User: The target is a DUF402 domain-containing protein from Actinoplanes, possibly just one domain of it. Where does my 93-residue minibinder sit on it?

Target: MKPSIFAPGATVVRRDVLDGRVWGVTAHRALDDDGDRLTLVSWPGVVTYALTSWIAWLRTGAEASREQSVPDLAAGRGELGEWVWRDTVVLSWVGLDPGFTVQRYLPVTGGPGHWKVNFEGPVTRTAFGIDTCDLLLDLVAEPDTLRWQWKDEDEYAQARRLGMITDAGHRRVEQARERAVAFVETRSGPLSQDWSTWQVPAEWPLPSLPPGALDRGAP

Starting binder: MSYLEEIKKFKKVYKKLYKENKELFKELEKEGIYLGALFFAIESQYLGEGDPSAEPDIIKINYGLPPDINPRKMSVEEFEKVLKERLEKEKKK

Structure prediction before any mutation:
């Protein structure tokens, strides 16, 4: 299969896939794509799909519902629901490292926002975007100082206990964690720039999901 | 002081209380009472991973807060006190 190169402004759909099952879907617009590295933006109003137990947490802060999402995901159960993204413009740099995507969260209502290094499985190009799997582990950093912390290590540990992340996958993540810390501490790539005033191009409409984006195995 | 360090203080208090009262949290959530909403409102104003303005009146009702209190401006000590008092109230039912 030939890799897809997405023109600036093209719709790019990220899907999170586990054992052939789609469990997360978000539409983005491409900012840049050189065939290896892909820069994306998504912003408030975009319709996403996620597990309904995760959505319950996003809506209310319901901790027990969030905790249920990891066992549901690991067991291949639960339903996808619709969640309209709010709060932040999200810039994503995919392909800077095979183990993670770097993201900048830009609040629309104020506040400093943050950097996020999201650990993920192998990224595969598809006809309408990329497929990967969020591994439920993040590094978060302050936008200016780059003081950083691990986030969601307890969910990662639970995903490991439930067999969602294999021993080989864990070793890959542990190596990627070392590279992520180095990436942040050296202010590499997009971390060397101030994105706090960046805005979505005014002429770009909200990205929307193409037909088949929720289908298992598509394309 | 870094705002990530501030969030960490709130998270430590919240996670400890959640772990100690896990079944009570589950029971209340089934009844539409979301004690985690207070921490979520604090965290999400910085991280943007949800709707931090969602249900502000429900937050005040669930915690019995006066209408002039802003949950997002609470100290970690006030947060702990409010959450502990509410959990003790629910245990006495």
């Amino acid at each position: 299969m030939k890799p897809s190169i997405f023109a600036p402004g093209a719709t790019v759909v990220r899907r999170d896939v586990l054992d052939g099952r789609v469990w997360g879907v978000t539409a983005h617009r491409a900012l840049d794509d050189d065939g290896d590295r892909l820069t994306l933006v998504s912003w408030p109003g975009v319709v996403t799909y996620a597990l309904t137990s995760w959505i319950a947490w996003l809506r209310t802060g319901a901790e027990a519902s969030r905790e249920q999402s990891v066992p549901d995901l690991a067991a291949g159960r639960g339903e996808l629901g619709e969640w309209v993204w709010r709060d932040t413009v999200v810039l994503s740099w995919v392909g800077l490292d095979p183990g993670f995507t770097v993201q900048r969260y830009l609040p629309v209502t104020g506040g400093p926002g943050h950097w996020k290094v999201n650990f993920e499985g192998p990224v595969t190009r598809t006809a309408f975007g990329i497929d990967t799997c969020d591994l439920l582990l993040d590094l978060v950093a302050e936008p200016d100082t780059l003081r950083w912390q691990w986030k969601d290590e307890d969910e990662y540990a639970q995903a490991r206990r439930l067999g969602m992340i294999t021993d080989a996958g864990h070793r890959r993540v542990e190596q990627a964690r070392e590279r992520a810390v180095a990436f942040v501490e050296t202010r590499s790539g997009p971390l060397s720039q101030d994105w706090s005033t960046w805005q979505v191009p005014a002429e770009w409409p909200l990205p929307s999901l193409p037909p088949g984006a929720l289908d298992r195995g598509a394309p | 002081m870094s705002y990530l360090e501030e969030i960490k203080k709130f998270k430590k208090v919240y996670k400890k209380l959640y772990k100690e009262n896990k079944e009570l949290f589950k029971e209340l959530e089934k009844e539409g009472i979301y004690l985690g909403a207070l921490f979520f409102a604090i965290e999400s104003q910085y991280l943007g991973e949800g709707d931090p303005s969602a249900e502000p009146d429900i937050i005040k009702i669930n915690y019995g807060l006066p209408p002039d209190i802003n949950p997002r401006k609470m100290s970690v000590e006030e947060f702990e006190k409010v959450l502990k008092e509410r959990l003790e109230k629910e245990k006495k039912k």

Expert: The site spans the target's helical stretch around W57 to E67, strands bearing V140 and Q149, and loops around R86 and P112. Every structure and binding outcome here is computed, and nothing is measured. Residues belong to the binder unless assigned to the target. Each step mutates the reference, the best design so far.

User: Is binding diminished in the variant with L4→V and G36→M?

Expert: Yes, greatly, by prediction, so the start remains the reference. L4, in helix 1, lies against target V140, A141 and E142, while G36, in helix 2, grazes target G61. The variant cannot be placed reliably, leaving lost contact and crowding as guesses.

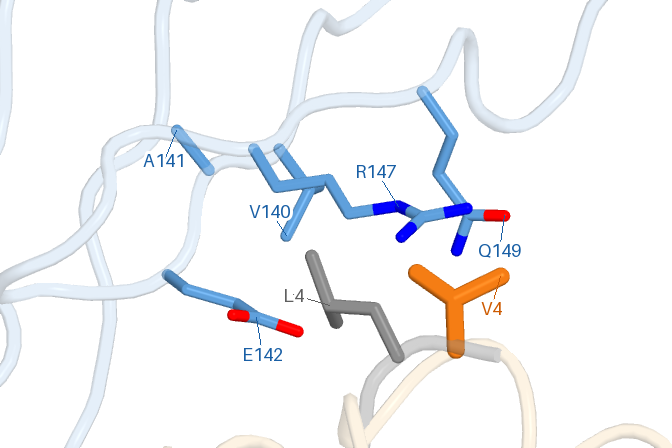
L4→V near target V140, E142 and Q149, with the old side chain gray, the new one orange and target residues blue. Dashes in these pictures mark polar contacts in a single prediction; the text goes by what most predictions agree on, which may be fewer bonds.

User: Is the effect of K8→F on affinity positive, negative, or null?

Expert: Strongly positive in the prediction, and F8 is kept. Lysine hardly reaches target Q149, whereas phenylalanine extends from helix 1 over target V140, Q149, W150 and K151. Its ring probably buries the nonpolar parts of this strand surface.

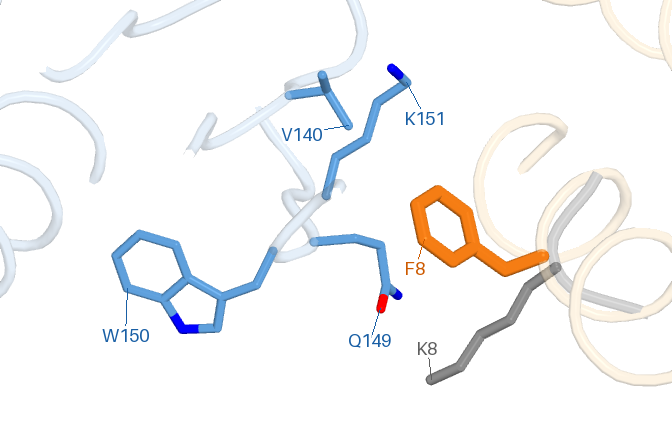
K8→F beside target V140, Q149, W150 and K151.

User: Do L4→Q and F8→L bring about stronger binding than the reference's?

Expert: No, predicted binding weakens sharply. Both original residues cover target V140 and Q149. Making one polar and the other smaller may undermine that patch, but there is no trustworthy pose to check.

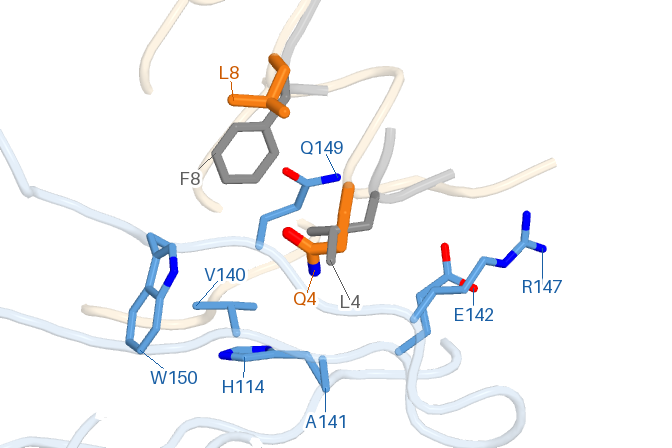
L4→Q and F8→L near target V140, E142, Q149 and W150.

User: What happens to binding when the binder carries E29→Q?

Expert: It is predicted to deteriorate badly. E29, in helix 1, hydrogen-bonds to the backbone of target E63, A64 and S65. Glutamine keeps a bond to target S65 but loses those backbone bonds, suggesting that this spot prefers a negatively charged acceptor.

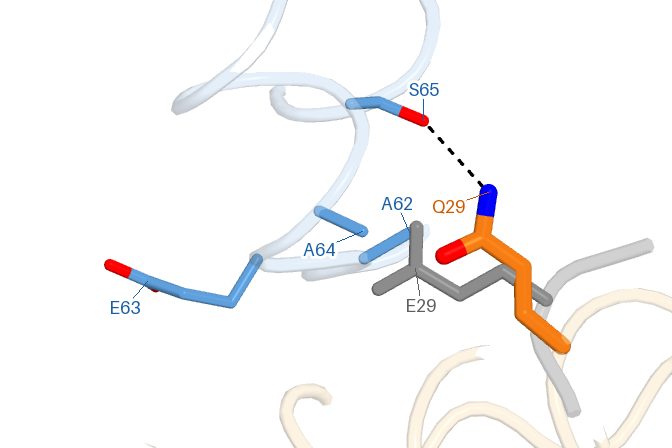
E29→Q beside target A62, E63, A64 and S65.

User: Do S2→R and Y18→L reduce binding?

Expert: Yes, modelled binding falls steeply. Near the binder's N-terminus, arginine loses serine's hydrogen bond to target E142. In helix 1, leucine still meets target E63 but lacks the hydroxyl that bonds to target E67. Either loss could matter.

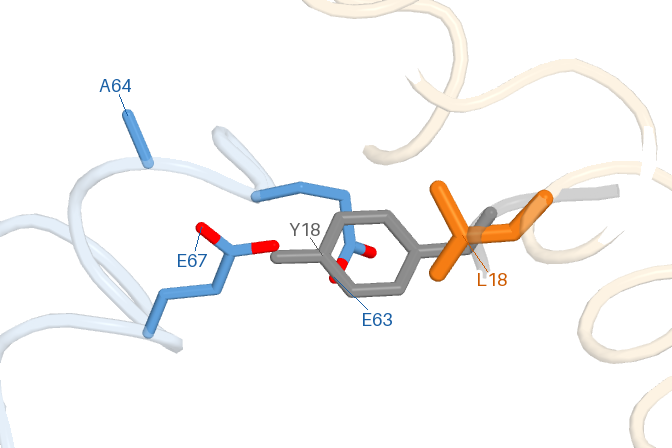
Y18→L beside target E63, A64 and E67.

User: Weaker or stronger: the binder with F8→K, Y34→F, G50→F and P52→A?

Expert: Weaker, as computed. In the loops, F34 retains contact with target T60 and A62, and F50 gains target W57 and L58. A52 stays peripheral. Giving up F8, helpful on its own, plausibly outweighs any gain.

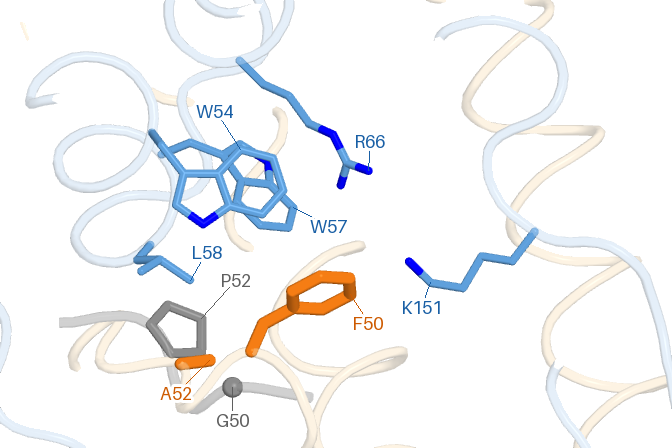
G50→F and P52→A near target W54, W57 and L58, with the old binder overlaid on the new pose.

User: Is binding diminished with P52→F and E55→A?

Expert: No, it is predicted to be enhanced, and both helix 3 mutations are kept. Proline only skims target L58 and R59, while F52 makes a backbone hydrogen bond to target D87, perhaps because replacing proline frees the backbone. Position 55 has no lasting contact either way, though this step cannot separate the two.

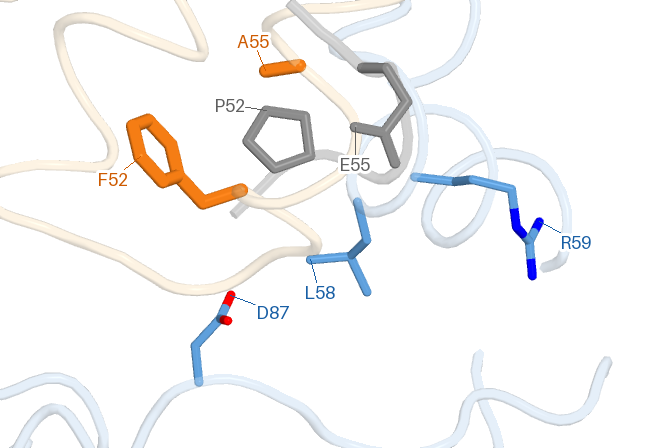
P52→F and E55→A near target L58, R59 and D87.

User: Is the effect of D51→N with S53→A positive, negative, or null?

Expert: About null in the prediction, so the reference stands. Loop residue 51 trades a salt bridge with target R86 for side-chain contact with target L58, and position 53 remains marginal. The gains and losses may cancel.

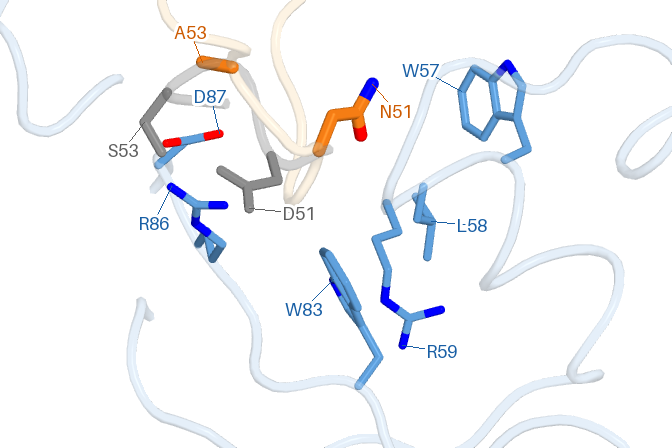
D51→N and S53→A near target L58, W83, R86 and D87.

User: Do F40→L, Q45→Y, D51→N and A54→V bring about stronger binding?

Expert: Yes, stronger binding is expected, and all four enter the reference. In helix 2, L40 preserves contact with target W57, L58 and G61, while Y45 reaches target G110, G111 and P112, where glutamine has no steady hold. N51 gives up the salt bridge and hydrogen-bonds to target L58's backbone, and V54 settles against target R59 and R86. Broader coverage may explain the shared gain.

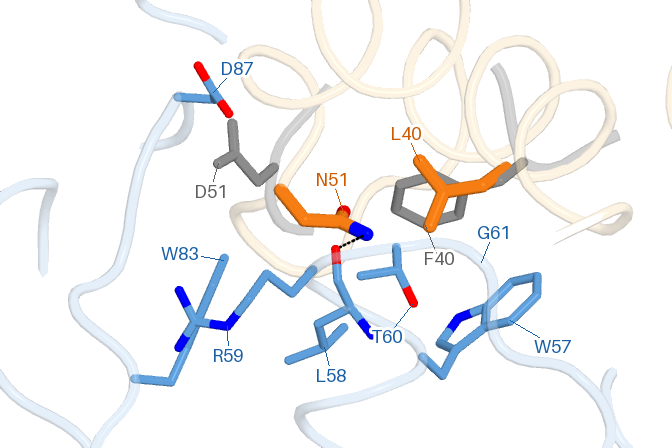
D51→N and F40→L near target W57, L58, G61 and W83.

User: What happens with K22→R, L40→Y, G48→L and G50→I?

Expert: Modelled binding deteriorates. R22 keeps the salt bridge to target E67, Y40 swaps target L58 for a hydrogen bond to target E63, and L48 adds little. I50 loses glycine's backbone bonds to target W83 and R86, so this loop may need glycine's flexibility.

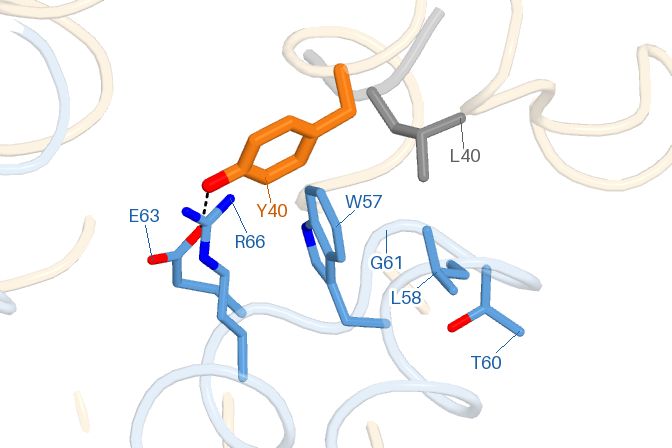
L40→Y near target W57, L58, G61 and E63.

User: Does F10→K reduce binding?

Expert: Yes, the predicted reduction is large, and no dependable pose emerges. F10 has no persistent target contact, so the interface doesn't explain this. It may support the binder's own fold from helix 1.

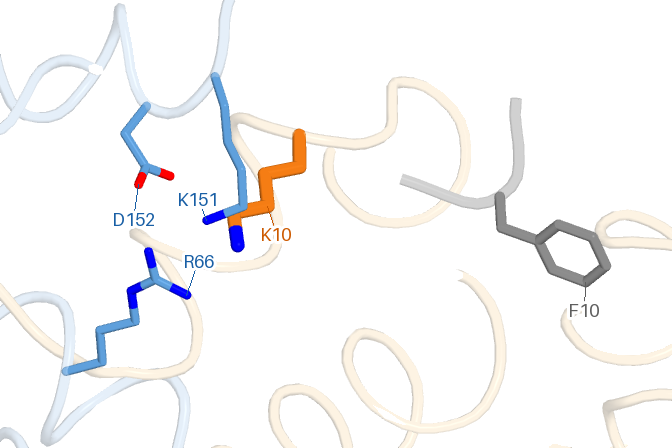
F10→K near target R66, K151 and D152, with the variant overlaid on the earlier design's pose.

User: Weaker or stronger with K26→E and S53→W?

Expert: Much weaker, by prediction. K26, in helix 1, rests against target A64, whereas glutamate puts a negative charge near target E67. W53 leans on target R86 but loses serine's hydrogen bonds to target R86 and D87. Repulsion and lost bonds could both contribute.

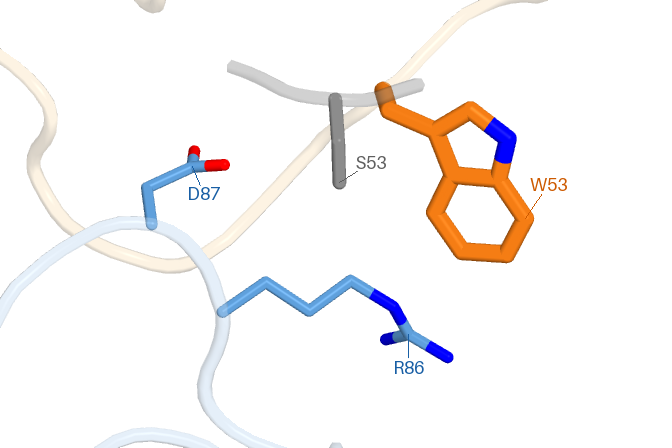
S53→W beside target R86 and D87.

User: Is binding diminished with F8→N, Y45→F, Y46→W and L47→H?

Expert: Yes, computed binding is diminished. N8 offers just a hydrogen bond to target Q149 in place of the ring's broad contact. In helix 2, F45 and W46 let go of target P112, and H47 loses target V140. The cost may be spread among them.

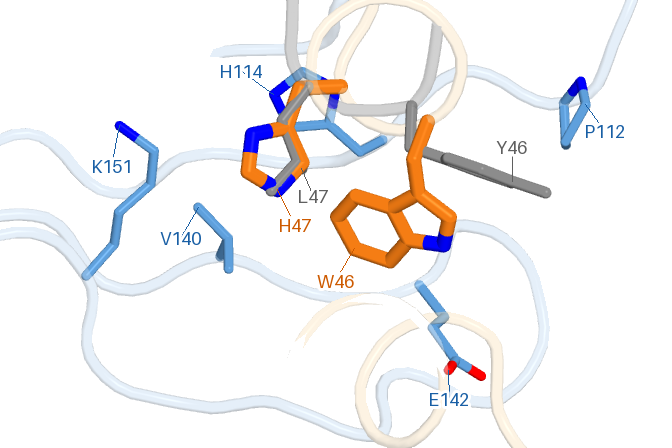
L47→H and Y46→W near target P112, H114, V140 and K151.

User: Is the effect of E43→I with L47→M positive, negative, or null?

Expert: Negative, as modelled. Position 43, in helix 2, only brushes the target either way, and methionine keeps leucine's contacts with target H114, V140 and K151. These local contacts offer no clear explanation.

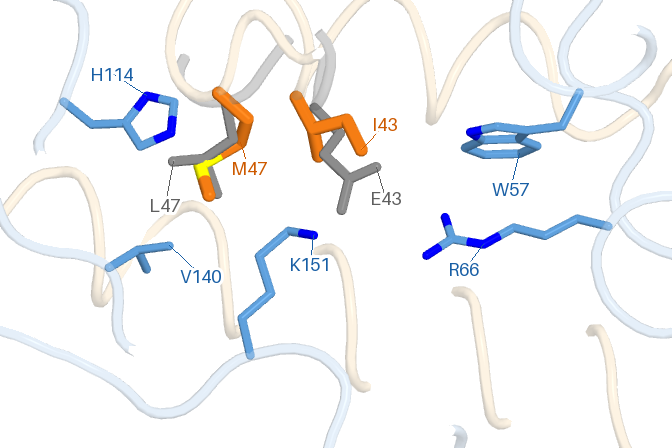
L47→M and E43→I near target W57, R66, H114, V140 and K151.

User: Do Y45→Q and N51→D give stronger binding than the reference's?

Expert: No, predicted binding weakens. D51 regains its salt bridge to target R86, but Q45 abandons the target's G110 to P112 loop. Since D51→N is roughly neutral alongside S53→A, losing tyrosine seems the likelier cause, though no step isolates it.

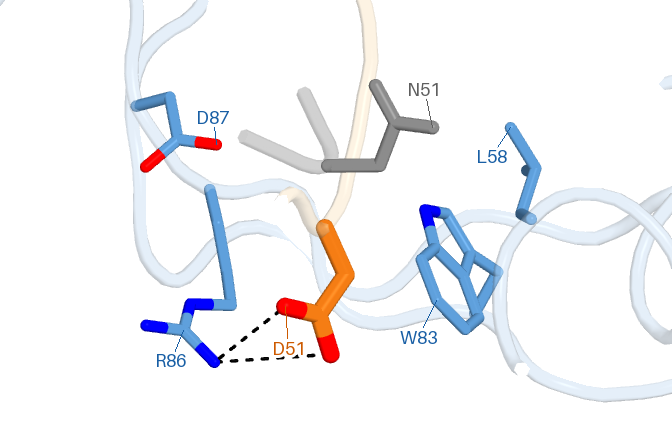
N51→D near target L58, W83, R86 and D87.

User: What happens with E5→D, F8→V, Y46→F and N51→S?

Expert: Binding is expected to deteriorate. D5, in helix 1, gains a salt bridge to target R147, but V8 reaches only target Q149. F46 loses target P112 and the backbone bond to target H114, and S51 loses the hydrogen bond to target L58. The new charge pair apparently cannot compensate.

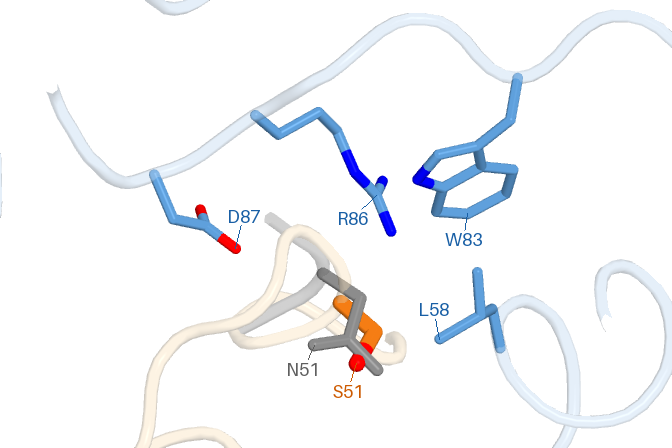
N51→S near target L58, W83, R86 and D87.

User: Does K22→V reduce binding?

Expert: Yes, it reduces predicted binding. Lysine reaches from helix 1 to form a salt bridge with target E67. Short, uncharged valine makes no stable contact, which probably accounts for the decline.

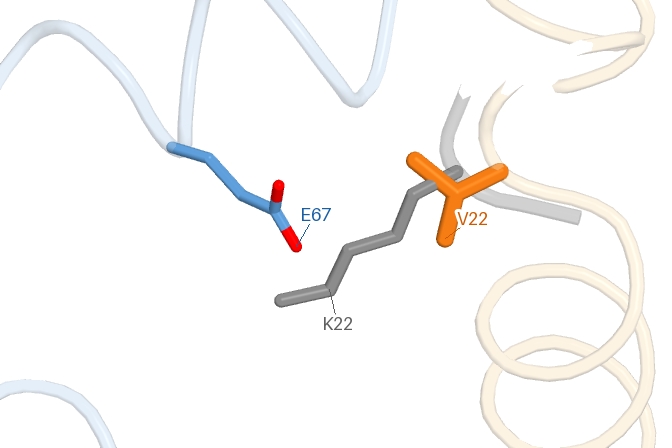
K22→V beside target E67.

User: Which design is best overall?

Expert: The one carrying K8→F, F40→L, Q45→Y, D51→N, P52→F, A54→V and E55→A. It is predicted to bind far better than the start, with a confidently modelled interface.

Its sequence: MSYLEEIFKFKKVYKKLYKENKELFKELEKEGIYLGALFLAIESYYLGEGNFSVAPDIIKINYGLPPDINPRKMSVEEFEKVLKERLEKEKKK

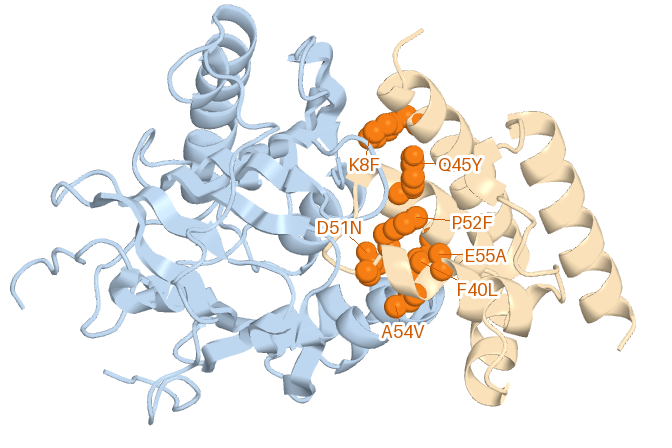
The whole final complex, with the target pale blue, the binder pale orange and side chains that differ from the start as orange spheres.

User: What does this target want from a binder?

Expert: The predictions favor hydrophobic cover over target V140 and Q149, from L4, L47 and especially an aromatic F8. Along target E63 to E67, they favor polar partners: a carboxylate at 29, a positive charge at 22 and probably tyrosine at 18. Single mutations support positions 8, 22 and 29 most directly.

Grouped mutations suggest tyrosines at 45 and 46 against target P112, a nonpolar residue at 40 against target W57 and L58, and a G50, N51, F52, S53 segment that hydrogen-bonds to target L58, R86 and D87.

The predictions argue against shrinking positions 4 and 8 or making them polar, neutralizing 22 or 29 and, less certainly, placing an acid at 26 or bulk at 50 or 53. They also favor keeping F10, even though it has no steady contact with the target.